The target is a No apical meristem-associated C-terminal domain-containing protein from Meloidogyne, possibly a single domain of it.

Target: MEKALDHKLRNLKKRQQRLLQLKADNDSGEIKLDSKQIEALSKLDEIKLQIDSIEELQKLNVKQFKDYKKEMKAYERQRNKMDVGGS

Starting nanobody, numbered sequentially: QVQLVESGGGLVQAGGSLKVSCAASGRTISSYAMAWFRQAPGKEREFVSGIWEGSSTYYADSVKGRFTISRDNTKNTVSLQMDSLKPEDTAVYYCAADREPDYIMYRPEFYDYWGQGTQVTVSS

Backbone model:
Amino acid sequence: MEKALDHKLRNLKKRQQRLLQLKADNDSGEIKLDSKQIEALSKLDEIKLQIDSIEELQKLNVKQFKDYKKEMKAYERQRNKMDVGGS
Amino acid sequence: QVQLVESGGGLVQAGGSLKVSCAASGRTISSYAMAWFRQAPGKEREFVSGIWEGSSTYYADSVKGRFTISRDNTKNTVSLQMDSLKPEDTAVYYCAADREPDYIMYRPEFYDYWGQGTQVTVSS
């Protein structure tokens, strides 16, 4: 699980870096991107959300692994409480 | 591991035509993004043309309409037909390959494999 998340995170960050460079090239006005490349820039927000989600899971996984032996059920009750209580 | 070898450079008069070719060995390049860059003395390497996803082709504004990039996956080659050549096209032309392309990249640092280059000289 940890290795799979690390691999996916590296791939997403590589994709993000490449798209950020394309955006910079387009914003400079020296390079005109085609419609497929412009459409790809719209994925930057999605890619950032995926990166943030994986990084959050990694932080939770490290902390939760240490606390896992004792408090698993309490965590799920908090999440269920938020879902049921929300309107 | 991929090795790229350019060929077909030479001296040509302004208004003439020349075709440069890039032969790849070691692995098939059908899934790679392939690009031509050029470097004139004292200048940085600049993007000339690229090909990705079979028929998707890309050109720098300075060569659009004059140059045509093509790929032959059966011969594992990429070619650049250069028409209406100008003295400003004089440069060493490099073939480059991006092994993990999402999109064509215009900066040299995103390309993993490079040929040694072939000189194109356009006389006035």

All structures and binding effects here are computed estimates, untested by experiment.

Problem: The starting binder has no reliable pose to show its contacts. Does swapping its tryptophan 52 to tyrosine, glutamate 100 to phenylalanine and tyrosine 106 to isoleucine improve or worsen predicted binding?

Solution: It improves it, and this variant becomes the reference. In CDR2, Tyr52 hydrogen-bonds to target Asp34 and touches Gln37. In CDR3, Phe100 lies against target Arg15 and Arg18, and Ile106 against Asp25, Glu30 and Ile31. Nonpolar contact with these side chains' carbon portions may help, though no swap is isolated.

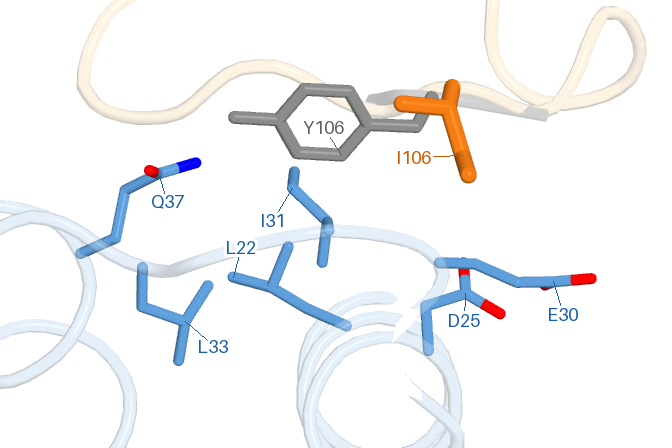
Tyrosine 106 to isoleucine near target Asp25, Glu30 and Ile31, with the old side chain gray, the new orange and target residues blue. Each close-up shows one of several predicted models, with close polar atoms joined by dashes; the description keeps to bonds found in a majority of the models.

Problem: Binder Tyr103 hydrogen-bonds to target Arg18 and touches Leu19, Leu22, Gln37 and Ala40; Phe110 contacts Arg18 and Gln21. Is tyrosine 103 to isoleucine with phenylalanine 110 to serine a gain, loss or neutral?

Solution: A predicted gain, and the new reference. Ile103 meets target Arg15 and Leu19, while Ser110 retains only a backbone hydrogen bond to Arg18. CDR2 contacts shift toward target Lys36. The sparser contacts at the swapped positions do not explain the gain.

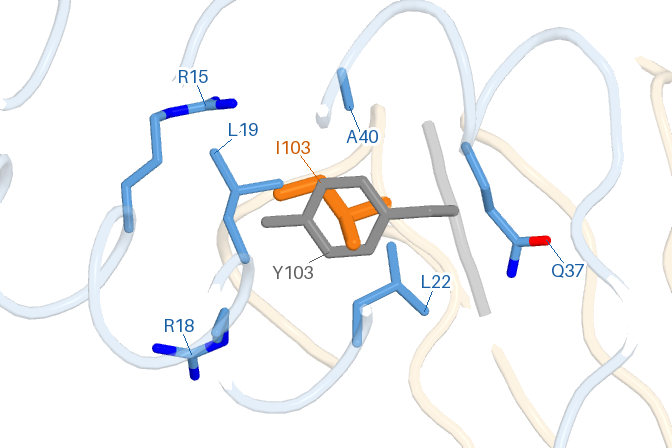
Tyrosine 103 to isoleucine near target Arg15, Arg18 and Leu19.

Problem: Binder Arg99 sits near the like-charged target Lys14, Asp102 salt-bridges Arg15, and Arg107 salt-bridges Asp25 and Glu30. Is swapping arginine 99 to aspartate, aspartate 102 to tryptophan and arginine 107 to glutamine a downgrade?

Solution: Yes, a large predicted downgrade, with no reliable pose. Losing the salt bridges probably outweighs any relief of repulsion.

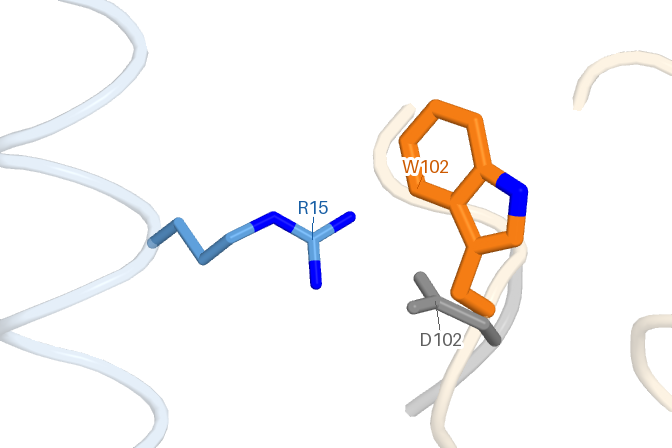
Aspartate 102 to tryptophan near target Arg15.

Problem: Binder Ala33 in CDR1 and Gly54 in CDR2 make no lasting target contact. Does alanine 33 to serine with glycine 54 to aspartate help or hurt?

Solution: It hurts predicted binding greatly, and docking becomes uncertain. Contacts offer no explanation, but the loop may need glycine's backbone freedom.

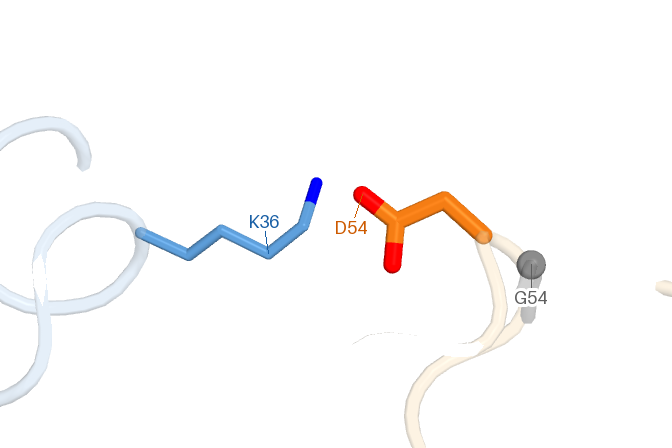
Glycine 54 to aspartate near target Lys36.

Problem: Binder Tyr58 touches target Ile31, Lys32, Asp34 and Gln37 and hydrogen-bonds to the Lys32 backbone; Arg107 pairs with Asp25 and Glu30. Label tyrosine 58 to glutamine with arginine 107 to glycine as gain, loss or neutral.

Solution: A large predicted loss, without a dependable pose. Removing either the broad ring or the complementary charge could be responsible.

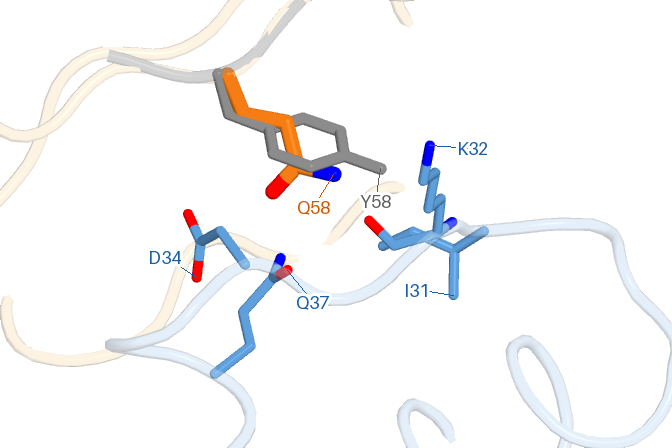
Tyrosine 58 to glutamine near target Ile31, Lys32 and Asp34.

Problem: Binder Gly54 has no stable contact, and Arg99 neighbors target Lys14. Should glycine 54 to aspartate with arginine 99 to leucine count as a downgrade?

Solution: Yes, the prediction is far worse and the pose uncertain. Leucine should remove repulsion, so suspicion falls on Asp54, shared with the earlier setback.

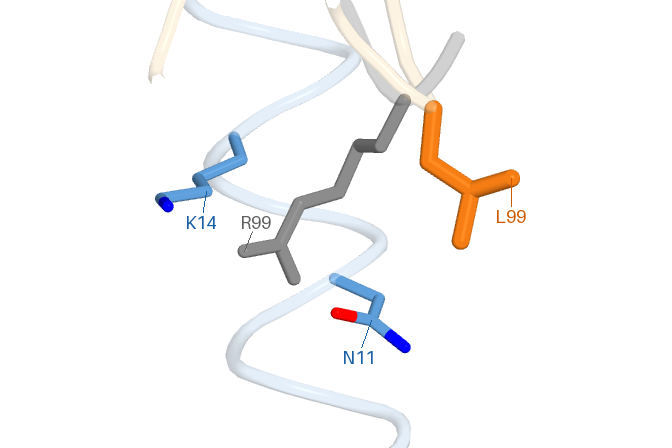
Arginine 99 to leucine near target Asn11 and Lys14.

Problem: Binder Tyr58 hydrogen-bonds to the target's Lys32 backbone, and Asp102 pairs with Arg15. Does tyrosine 58 to phenylalanine with aspartate 102 to glutamate improve or worsen binding?

Solution: Predicted binding worsens sharply, with no convincing pose. Ring and charge survive, so the hydroxyl or aspartate's shorter reach may matter.

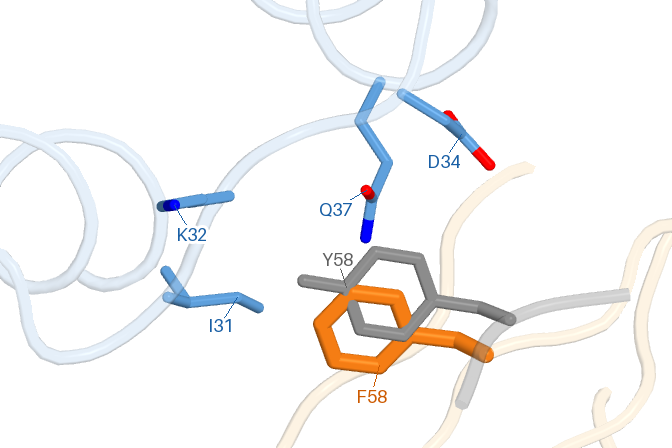
Tyrosine 58 to phenylalanine near target Ile31 and Lys32.

Problem: Binder Ser56 touches target Lys36, while Arg107 contacts Gln21, Asp25 and Glu30. Is serine 56 to glutamine with arginine 107 to glutamine a gain, loss or neutral?

Solution: A heavy predicted loss, with no settled placement. Neutral glutamine cannot replace arginine's salt bridges, although the bulkier residue 56 may contribute.

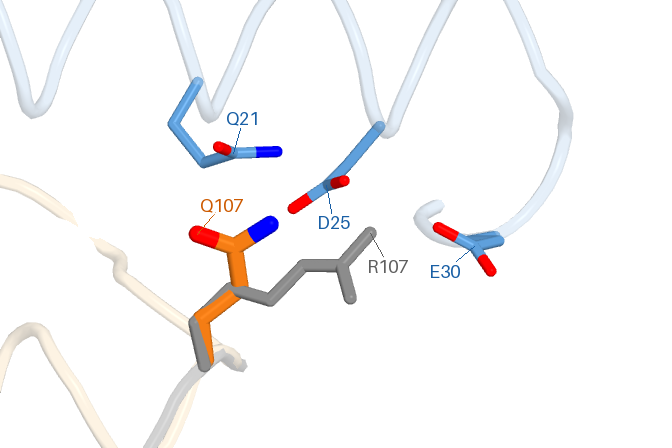
Arginine 107 to glutamine near target Gln21, Asp25 and Glu30.

Problem: Binder Ala33 and Glu109 lack persistent contacts, and Ser110 has a backbone hydrogen bond to target Arg18. Is swapping alanine 33 to serine, glutamate 109 to arginine and serine 110 to leucine a downgrade?

Solution: No, a predicted upgrade, and the new reference. Arg109 hydrogen-bonds to target Gln21, and Leu110 keeps the backbone bond while covering Gln17 and Gln21. Longer side chains plausibly reach more of this helix. Ser33 makes no lasting contact, and its tolerance here further implicates Asp54.

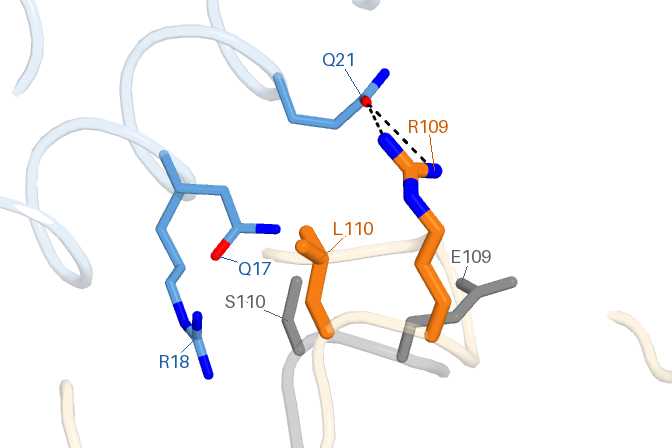
Serine 110 to leucine and glutamate 109 to arginine near target Gln17, Arg18 and Gln21.

Problem: Binder Phe100 touches target Asn11, Lys14, Arg15 and Arg18; Ile103 touches Arg15 and Leu19; Ile106 touches Asp25, Glu30 and Ile31. Does swapping phenylalanine 100 to glutamate, isoleucine 103 to tyrosine and isoleucine 106 to tyrosine help or hurt?

Solution: It hurts badly in the prediction, leaving no trustworthy pose. Tyr103 was accommodated earlier, so the other reversions are likelier causes. Even beside positive target residues, a ring may serve better than an acid.

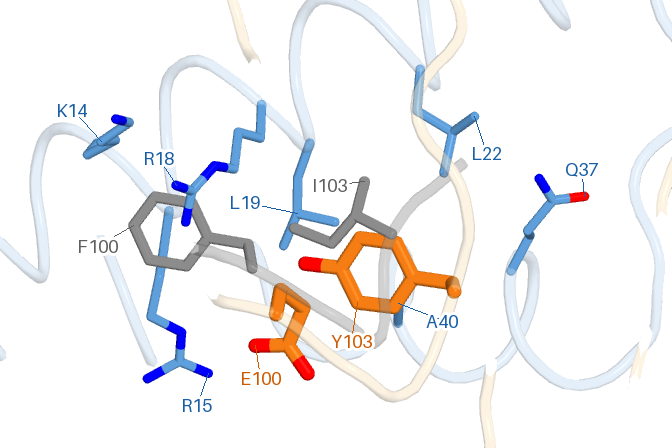
Isoleucine 103 to tyrosine and phenylalanine 100 to glutamate near target Arg15, Arg18 and Leu19.

Problem: Binder Asp98 salt-bridges target Arg18, Ile103 touches Arg15 and Leu19, and Arg109 hydrogen-bonds to Gln21. Label aspartate 98 to asparagine, isoleucine 103 to methionine and arginine 109 to proline together as gain, loss or neutral.

Solution: A large predicted loss, with docking unresolved. Asparagine lacks the charge for Arg18, and proline may distort CDR3.

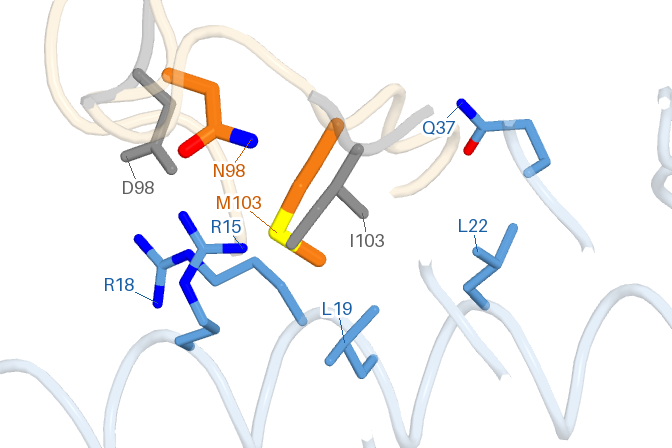
Isoleucine 103 to methionine and aspartate 98 to asparagine near target Arg15, Arg18 and Leu19.

Problem: Binder Gly54 grazes target Lys36, Met105 rests on Arg18, and Arg107 pairs with Asp25 and Glu30. Is swapping glycine 54 to aspartate, methionine 105 to aspartate and arginine 107 to glycine a downgrade?

Solution: Yes, a steep predicted one, without a reliable pose. Asp54 and Gly107 both accompany earlier losses, so Asp105 cannot be judged separately.

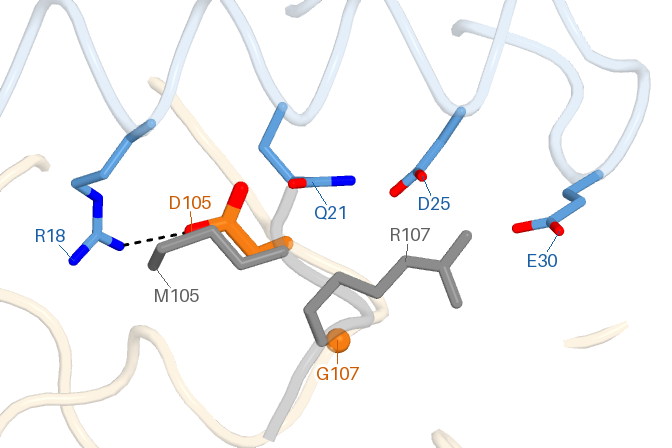
Arginine 107 to glycine and methionine 105 to aspartate near target Arg18, Asp25 and Glu30.

Problem: Binder Glu53 has a backbone hydrogen bond to target Lys36, and Ile106 contacts Asp25, Glu30 and Ile31. Does glutamate 53 to glutamine with isoleucine 106 to histidine improve or worsen binding?

Solution: It greatly worsens predicted binding, and no clear pose emerges. Glutamine could keep a backbone bond, so polar histidine fitting poorly against Ile31 seems likelier.

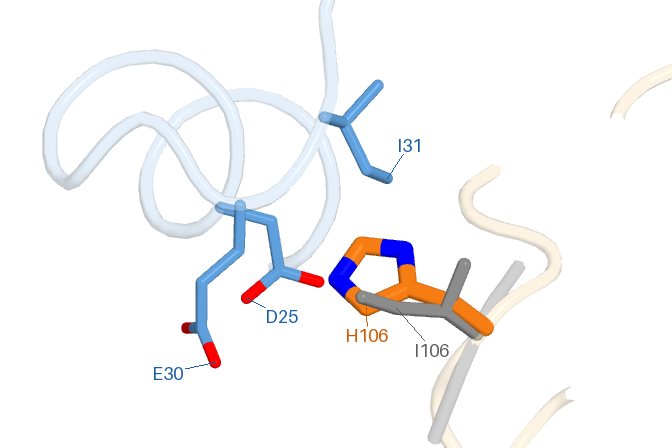
Isoleucine 106 to histidine near target Asp25, Glu30 and Ile31.

Problem: Binder Glu53 bonds to target Lys36, and Arg99 sits near Lys14. Is glutamate 53 to glycine with arginine 99 to leucine a gain, loss or neutral?

Solution: A predicted gain, and the new reference. Gly53 gives up the bond, and Leu99 only brushes target Lys14. Binder Tyr52, Ile103 and Met105 gain packing against target Asp34, Leu22 and Gln21, respectively. Reduced repulsion or a freer CDR2 may let the loops settle.

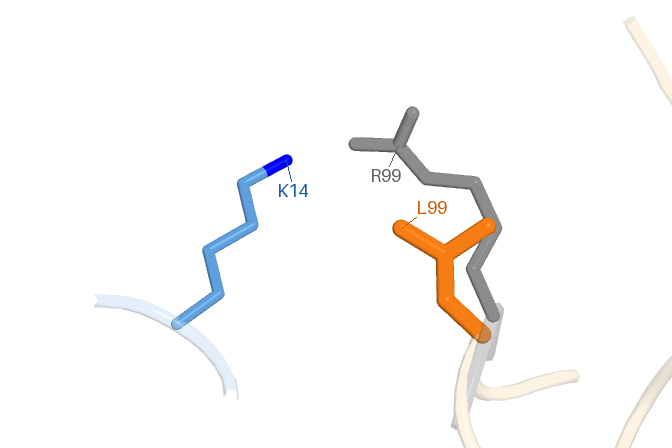
Arginine 99 to leucine near target Lys14.

Problem: Binder Ile106 contacts target Asp25, Glu30 and Ile31, and Asp112 salt-bridges Lys14 and Arg18. Is isoleucine 106 to lysine with aspartate 112 to glutamine a downgrade?

Solution: Yes, a large predicted downgrade, with the pose in doubt. Any attraction between lysine and the target's acids apparently cannot offset losing isoleucine's fit, aspartate's charge or both.

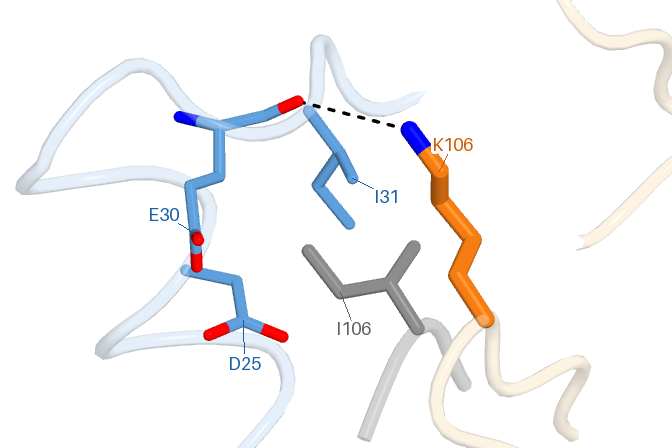
Isoleucine 106 to lysine near target Asp25, Glu30 and Ile31.

Problem: Binder Leu110 covers target Gln17 and Gln21, and Asp112 pairs with Lys14 and Arg18. Does leucine 110 to methionine with aspartate 112 to serine help or hurt?

Solution: It hurts predicted binding, though a pose remains. Met110 preserves leucine's contacts, but Ser112 offers only a hydrogen bond to target Arg18, and Ile103 loses target Leu22. The missing salt bridges are the likeliest cause.

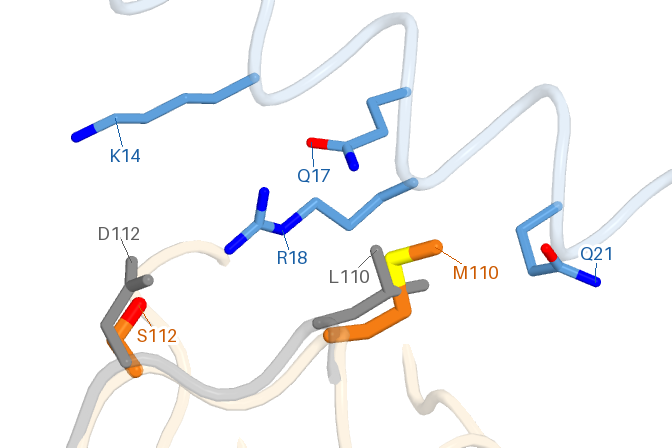
Leucine 110 to methionine and aspartate 112 to serine near target Lys14, Gln17, Arg18 and Gln21.

The best design is the reference that introduced Gly53 and Leu99. It is predicted to bind far better than the start, with moderate confidence in its interface.

Final sequence: QVQLVESGGGLVQAGGSLKVSCAASGRTISSYSMAWFRQAPGKEREFVSGIYGGSSTYYADSVKGRFTISRDNTKNTVSLQMDSLKPEDTAVYYCAADLFPDIIMIRPRLYDYWGQGTQVTVSS

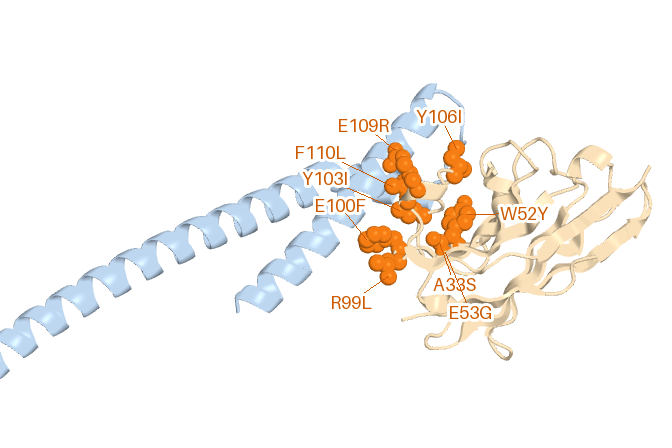
The final complex, with the target pale blue, the binder pale orange and changed side chains as orange spheres.

The predictions favor a CDR3 that matches the target's charges: binder Asp98, Asp102 and Asp112 for target Lys14, Arg15 and Arg18, and binder Arg107 for target Asp25 and Glu30. They also favor nonpolar packing, with an aromatic ring at binder position 100 and aliphatic side chains at 103, 105, 106 and 110, covering the target helix and Ile31. Hydrogen bonds come from binder Tyr52 to target Asp34 and Gln37, Tyr58 to Lys32, and Arg109 to Gln21.

Although swaps are only tested in groups, the models argue against removing those salt bridges, putting aspartate at binder position 54, or replacing Tyr58 or Ile106.